The target is a resolvase/invertase-type recombinase catalytic domain-containing protein from Zetaproteobacteria.

Target sequence, possibly a single domain: MLRPAFTQHLADTLLAGKHVNLISPHGRGRRQTLLDLETLLDDVVVRKIDLKREQNKWQSWLEDTLILSVQVIVIIHNFDVYFRSTIELDLERLSQQNNLTFLCIVEHEITHNVYSVQSIILPL

Starting nanobody, numbered sequentially along the chain: QVQLQESGGGLVQPGGSLRLSCAASGSISSLRTMGWYRQPPGKQREWVATITRNGAIEYADSVKGRFAISRDNAKNTVYLQMNDLKPEDTAVYYCNAAGKYWVSWGQGTQVTVSS

A model of the two together, with the target as the first chain:
């Protein structure tokens, strides 16, 4: 595990229902840390979408996520690049579901007013 | 439920040092990580450092090399030794503890680094 203390803390924060924006500046090696994170999310459903590569699937992915009643960790890649007013409205729909906890992956800090979020910078 | 009590904040000159303490009590058997966040004036709370039960440690880049986190397992207490303090380290420092499905926060302790 590349960042064991950080990754354990991130996992437990998400499992506790706390939303996180993970700020991962370019070249920080976030891929291995996100893979390690998923190994620690063993008792919950993980739903993932990459807004850069899968934006055409957003609506169907959204509806499939909204029907879930179990605890879900939602991981959204490239969130800052593709965040737009339409996604903000859809996040509002998702955020009304108290079983969903968001991990949004960004390269730079962003703000929105949809839900309370904790921004955490991925360490070297 | 885990309760956290911070201490050790104060006013210090740039280049100075402080040591923060955080004692954990209550249902600590499920505790997996302890650590520190800080909230600078007018900014969001930011992660500073985390230590696991096994002694694994990570630091935020902005404090690496200047801050040292440690723990006393017998007392369920973590410490943050802050050296070479800078005005940008001015913040309310919050102790944090986590386990599977729970997170707990202390009430915060003020650290002020005056130029």
């Amino acid at each position: 595990m590349l960042r064991p203390a950080f990754t354990q803390h991130l996992a437990d924060t998400l499992l506790a229902g706390k939303h996180v924006n993970l700020i991962s500046p370019h070249g920080r090696g976030r891929r291995q840390t996100l893979l390690d994170l998923e190994t620690l999310l063993d008792d919950v459903v993980v739903r993932k979408i990459d807004l850069k590569r899968e934006q055409n699937k957003w609506q169907s992915w959204l509806e499939d996520t909204l029907i879930l009643s179990v605890q879900v960790i939602v991981i959204i890649h490239n969130f800052d690049v593709y965040f737009r007013s339409t996604i903000e409205l859809d996040l509002e729909r998702l955020s009304q579901q108290n079983n969903l906890t968001f991990l949004c992956i960004v390269e730079h800090e962003i703000t929105h007013n949809v839900y309370s979020v904790q921004s955490i910078i991925l360490p070297l | 439920q885990v309760q956290l009590q911070e201490s050790g904040g104060g006013l210090v000159q740039p280049g100075g040092s402080l040591r923060l303490s955080c004692a954990a009590s209550g249902s600590i058997s499920s505790l997996r990580t302890m650590g520190w966040y800080r909230q600078p004036p007018g900014k969001q709370r930011e992660w500073v450092a985390t230590i696991t039960r096994n002694g694994a440690i990570e630091y935020a880049d902005s404090v690496k090399g200047r801050f040292a986190i440690s723990r006393d397992n017998a007392k369920n207490t973590v410490y943050l030794q802050m050296n070479d303090l800078k005005p940008e380290d001015t913040a309310v420092y919050y102790c944090n503890a986590a386990g599977k499905y729970w997170v707990s926060w202390g009430q915060g302790t003020q650290v002020t680094v005056s130029s």

All structures and binding effects here are inferred by computation rather than observed.

## Trial 1: A56G and E58D

Computationally, the binder carrying A56G and E58D, both in CDR2, binds less favorably than the starting design, which remains the parent sequence. Without its methyl group, binder position 56 stops packing on target Pro4 and only grazes Ala5. The shorter Asp58 keeps Glu58's contacts with target Arg3 and Phe6 and adds backbone hydrogen bonds to Ala5 and Phe6, but binder Thr33 slips off target His9. Lost packing may outweigh the new bonds.

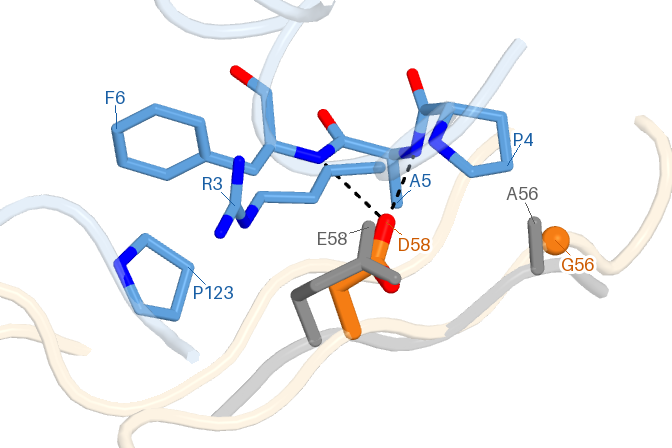
E58D and A56G near target Arg3 to Phe6 and Pro123, with old side chains gray, new ones orange and target residues blue. These views use one predicted model apiece and draw its polar contacts as dashes; a bond that most other predictions lack is treated as absent in the text.

## Trial 2: E58I and G99E

There is reason to expect that E58I (CDR2) with G99E (CDR3) makes binding much weaker. No reliable pose emerges, so explanations must rest on the parent's contacts. Ile58 removes a negative charge beside target Arg3, while Glu99 adds one near target Asp12. Either could be unfavorable.

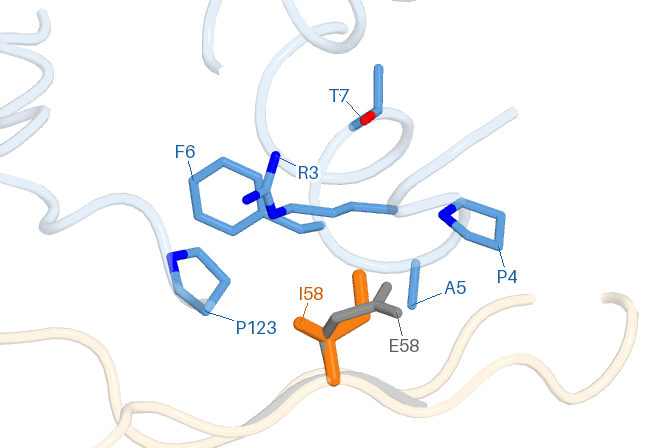
E58I overlaid on the parent's pose, near target Arg3, Phe6 and Pro123.

## Trial 3: T52Q and V103T

When T52Q (CDR2) and V103T (CDR3) are modeled, the complex is greatly destabilized and its arrangement becomes uncertain. In the parent, binder Thr52 rests on target Ala5 and binder Val103 on target Ala16. Glutamine is longer and threonine more polar than the residues they replace, but their effects cannot be separated.

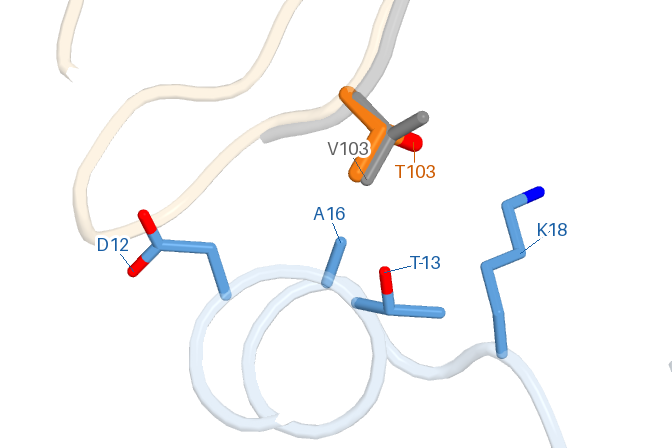
V103T overlaid on the parent's pose, near target Thr13, Ala16 and Lys18.

## Trial 4: Y59M and A98F

For Y59M (CDR2) with A98F (CDR3), the model expects binding to fall sharply and cannot place the binder reliably. The parent's Tyr59 only brushes target Pro123, and its Ala98 lies at the edge of target His9 and Asp12. Light contact need not mean spare room: a ring at 98 may crowd that helix.

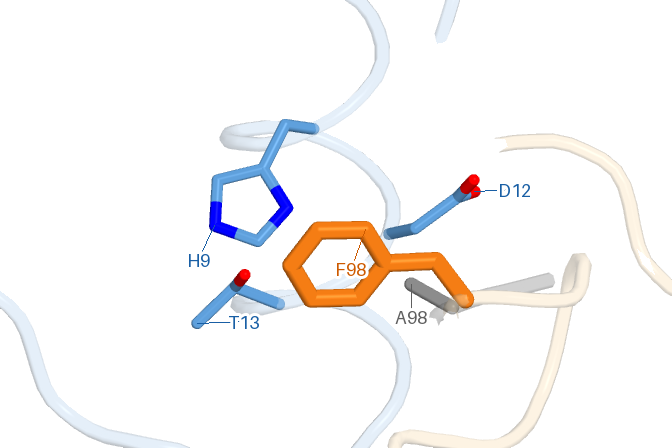
A98F overlaid on the parent's pose, near target His9, Asp12 and Thr13.

## Trial 5: T50F and Y101S

Computationally, the binder carrying T50F (CDR2) and Y101S (CDR3) binds far more favorably, and it becomes the parent sequence. Binder Thr50 packs on target Ala5 and His9; the broader Phe50 also reaches Phe6, plausibly burying more nonpolar surface. Ser101 gives up the tyrosine's packing on target Leu15.

Elsewhere, binder Thr33 gains a hydrogen bond to target His9, Trp47 gains one to the target's Ile121 backbone, and Val103 packs on target Thr13. Both replacements may contribute.

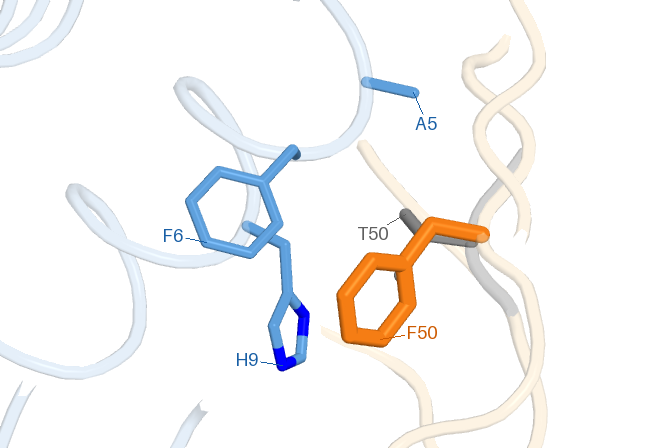
T50F beside target Ala5, Phe6 and His9.

## Trial 6: E58D and A98L

There is reason to expect that E58D with A98L makes binding much weaker, with no dependable pose. Asp58 shortens a side chain that packs on target Arg3, Phe6 and Pro123, and Leu98 adds bulk near target His9 and Asp12. Since Asp58 allows a defined complex in trial 1, suspicion falls on Leu98, although the backgrounds differ.

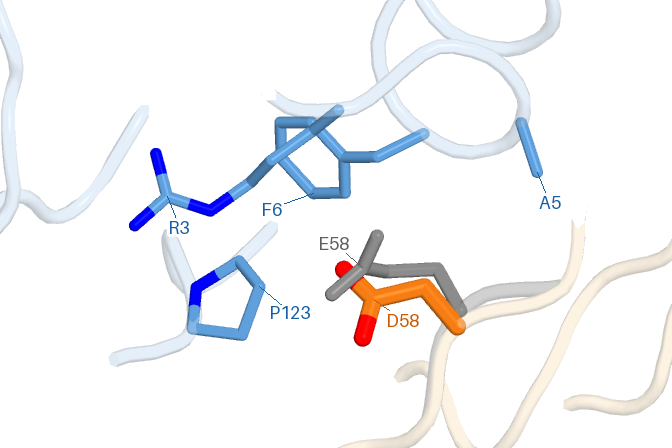
E58D overlaid on the parent's pose, near target Arg3, Phe6 and Pro123.

## Trial 7: F50W and I57L

When F50W and I57L are modeled together in CDR2, the complex is strongly destabilized and poorly defined. Tryptophan may be too large for the space Phe50 fills against target Ala5, Phe6 and His9. Binder Ile57 hardly meets target Ala5, but changing its branching could affect the loop.

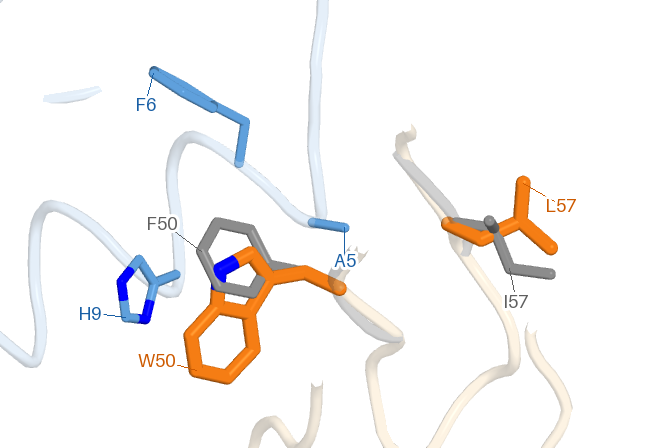
F50W and I57L near target Ala5, Phe6 and His9.

## Trial 8: F50Y and N96Y

For F50Y with N96Y (CDR3), the model expects a steep fall in binding and finds no convincing pose. Tyr50 adds a hydroxyl to a closely packed ring, while Tyr96 replaces a small residue that just reaches target His9. Both could crowd that histidine.

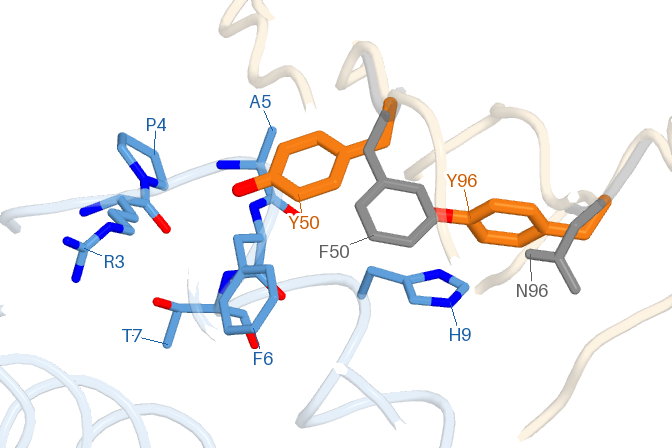
F50Y and N96Y overlaid on the parent's pose, near target Arg3 to Thr7 and His9.

## Trial 9: F50T and S101G

Computationally, the binder carrying F50T and S101G binds less favorably than the parent sequence. Thr50 keeps target Ala5 and His9 but loses Phe6, and Gly101, like the serine, only skims target Leu15 and Ala16. Binder Thr33 loses its hold on target His9, and Tyr37 its hydrogen bond to target Gln118. With little contact changing at 101, this supports a role for Phe50, though glycine could also loosen CDR3.

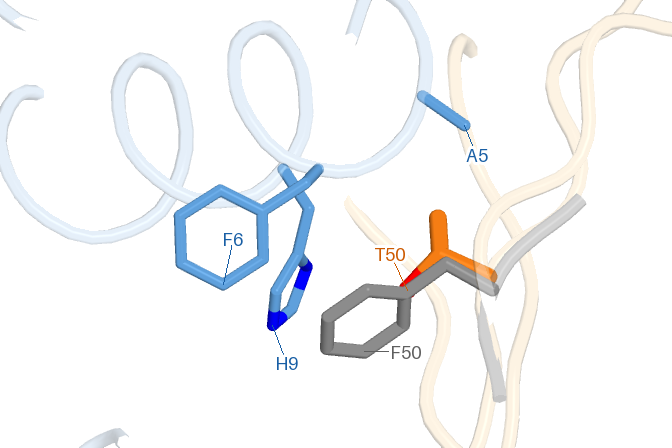
F50T beside target Ala5, Phe6 and His9.

## Trial 10: S101F and V103E

There is reason to expect that S101F with V103E makes binding stronger, and this variant becomes the parent sequence. Phe101 restores packing on target Leu15, a natural hydrophobic partner. Glu103 keeps valine's contact with target Ala16 but loses Thr13. Framework Arg45 now hydrogen-bonds to target Gln118, while approaching the like-charged target Lys18.

The predicted gain comes despite losses: the binder's Thr33 hydrogen bond to His9, its Tyr37 bond to Gln118 and its Phe50 packing on Ala5. Neither replacement can take sole credit.

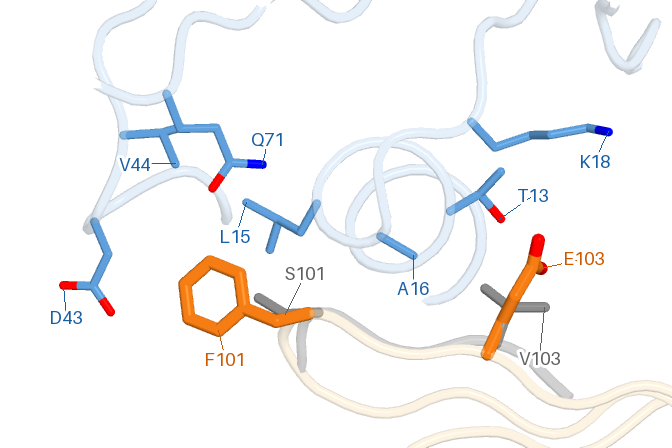
S101F and V103E near target Thr13, Leu15, Ala16, Lys18 and Asp43.

## Trial 11: I57F and G99D

When I57F and G99D are modeled, the complex is markedly destabilized. As before, binder position 57 only grazes target Ala5, and position 99 target Asp12. Framework Gln44 loses a hydrogen bond that the parent makes to the target's Ile110 backbone. Repulsion between the aspartates is possible, but the contacts hardly explain so large an effect.

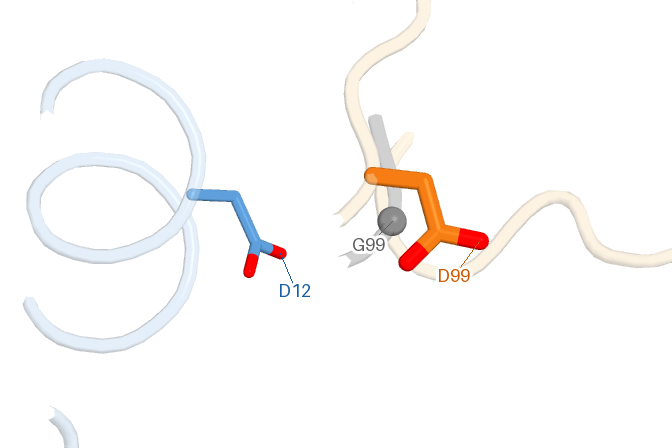
G99D beside target Asp12.

## Trial 12: F50S and I57P

For F50S with I57P, the model expects binding to drop substantially and leaves the pose unresolved. Serine cannot supply the ring that lies on target His9. Proline at 57, on the fringe of target Ala5, restricts the backbone and may distort CDR2.

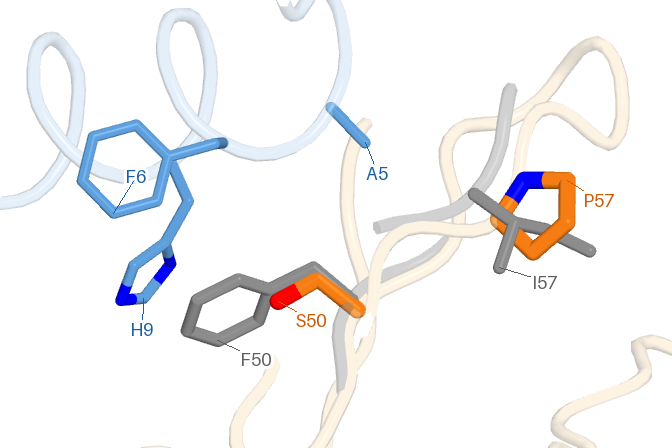
F50S and I57P overlaid on the parent's pose, near target Ala5, Phe6 and His9.

## Trial 13: R32F and E103F

Computationally, the binder carrying R32F (CDR1) and E103F binds far less favorably. Binder Arg32 packs on target Gln8 and forms a salt bridge with Asp12; Phe32 makes no lasting contact. Phe103 spreads beyond target Ala16 onto His9, Thr13 and Lys18, but binder Gln44 and Arg45 lose backbone hydrogen bonds with target Ile110 and Gln118. Extra packing apparently does not repay these polar losses.

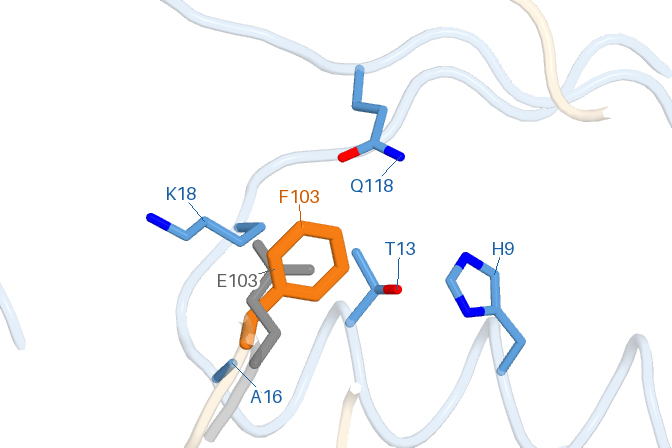
E103F among target His9, Thr13, Ala16, Lys18 and Gln118.

## Trial 14: G99S and E103D

There is reason to expect that G99S with E103D makes binding much weaker. Asp103 trades packing on target Ala16 for a salt bridge with Lys18, and the same Gln44 and Arg45 bonds disappear. Ser99 still only brushes target Asp12. Since serine is neutral, repulsion cannot explain every setback involving 99; CDR3 may need glycine's conformational freedom.

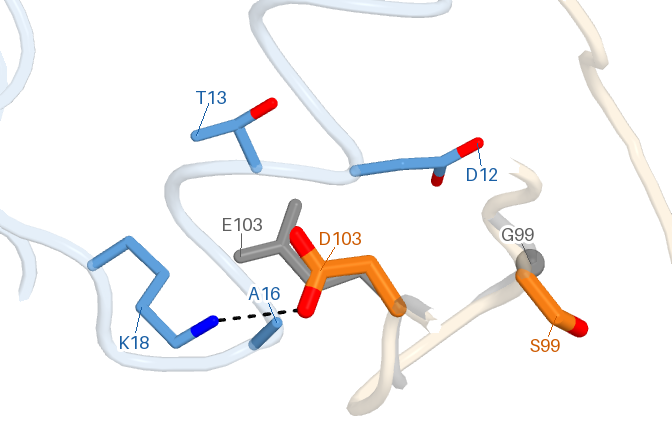
E103D and G99S near target Asp12, Thr13, Ala16 and Lys18.

## Trial 15: R32S and F50Y

When R32S and F50Y are modeled, the complex is severely destabilized, with no trustworthy pose. Ser32 lacks the charge and reach to pair with target Asp12, and Tyr50 again brings a hydroxyl near target His9. Either could be responsible.

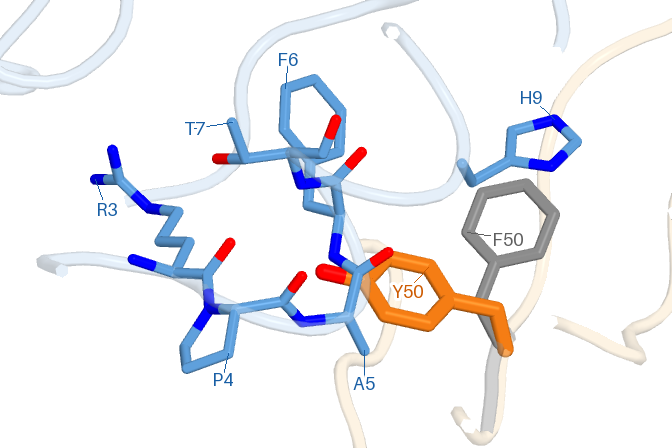
F50Y overlaid on the parent's pose, near target Arg3 to Thr7 and His9.

## Trial 16: T33S and F50P

For T33S (CDR1) with F50P, the model expects binding to fall a long way and cannot settle on a pose. Ser33 removes a methyl group from a residue packed on target Gln8 and His9. Pro50 removes the ring against His9 and may disturb the binder's strand.

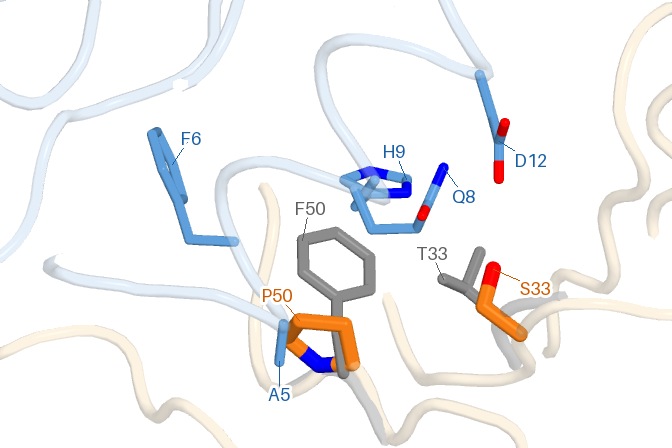
F50P and T33S near target Ala5, Phe6, Gln8, His9 and Asp12.

## Trial 17: F50L and E58S

Computationally, the binder carrying F50L and E58S binds far less favorably, and its placement is uncertain. Leucine is hydrophobic but offers target His9 no flat face. The parent's Glu58 packs on target Arg3, Ala5 and Phe6 and hydrogen-bonds to the backbone of the latter two, near the start of a helix. Serine is probably too short to substitute.

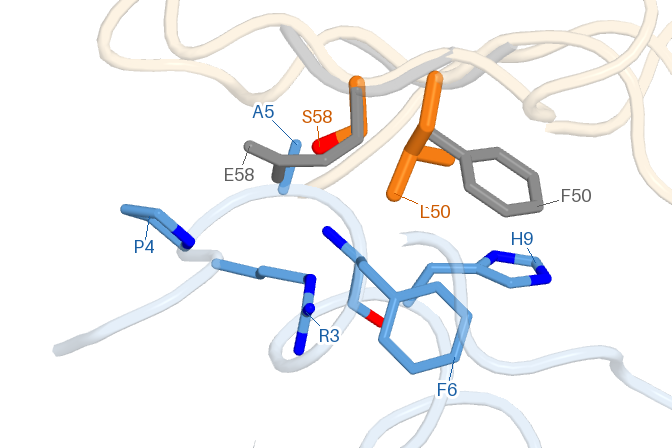
E58S and F50L overlaid on the parent's pose, near target Arg3 to Phe6 and His9.

## The resulting design

The best design comes from trial 10. It differs from the start by T50F, Y101F and V103E and is predicted to bind far better, with a confidently modeled interface.

Final sequence: QVQLQESGGGLVQPGGSLRLSCAASGSISSLRTMGWYRQPPGKQREWVAFITRNGAIEYADSVKGRFAISRDNAKNTVYLQMNDLKPEDTAVYYCNAAGKFWESWGQGTQVTVSS

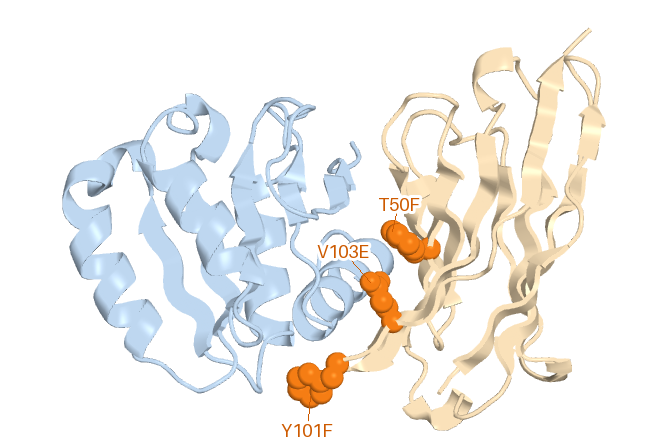
The whole final complex, with the target pale blue, the binder pale orange and side chains that differ from the start as orange spheres.

## What this target wants

Along the target's first helix, the predictions favor binder Arg32 paired with Asp12, Thr33 and Phe50 packed on His9, and a small Thr52 against Ala5. Binder Glu58 supplies an acidic group at the helix's start. At the other end, they favor hydrophobic Phe101 on target Leu15 together with Glu103 on Ala16, while binder Lys100 pairs with target Asp43.

The binder's framework, never varied here, carries much of the remaining modeled interface. Aromatic Tyr37 and Trp47 pack on target His9, Gln118, Phe6, Ile120 and Pro123. Gln44 and Arg45 hydrogen-bond to target Ile110, Ser119 and Gln118, and Asp61 pairs with target Arg28.

The predictions discourage enlarging binder positions 96, 98 and 99, changing Ile57, or replacing Arg32, Phe50 or Glu58. Because every trial pairs two replacements, these preferences are provisional. Above all, they favor preserving the whole interface over adding a local contact at its expense.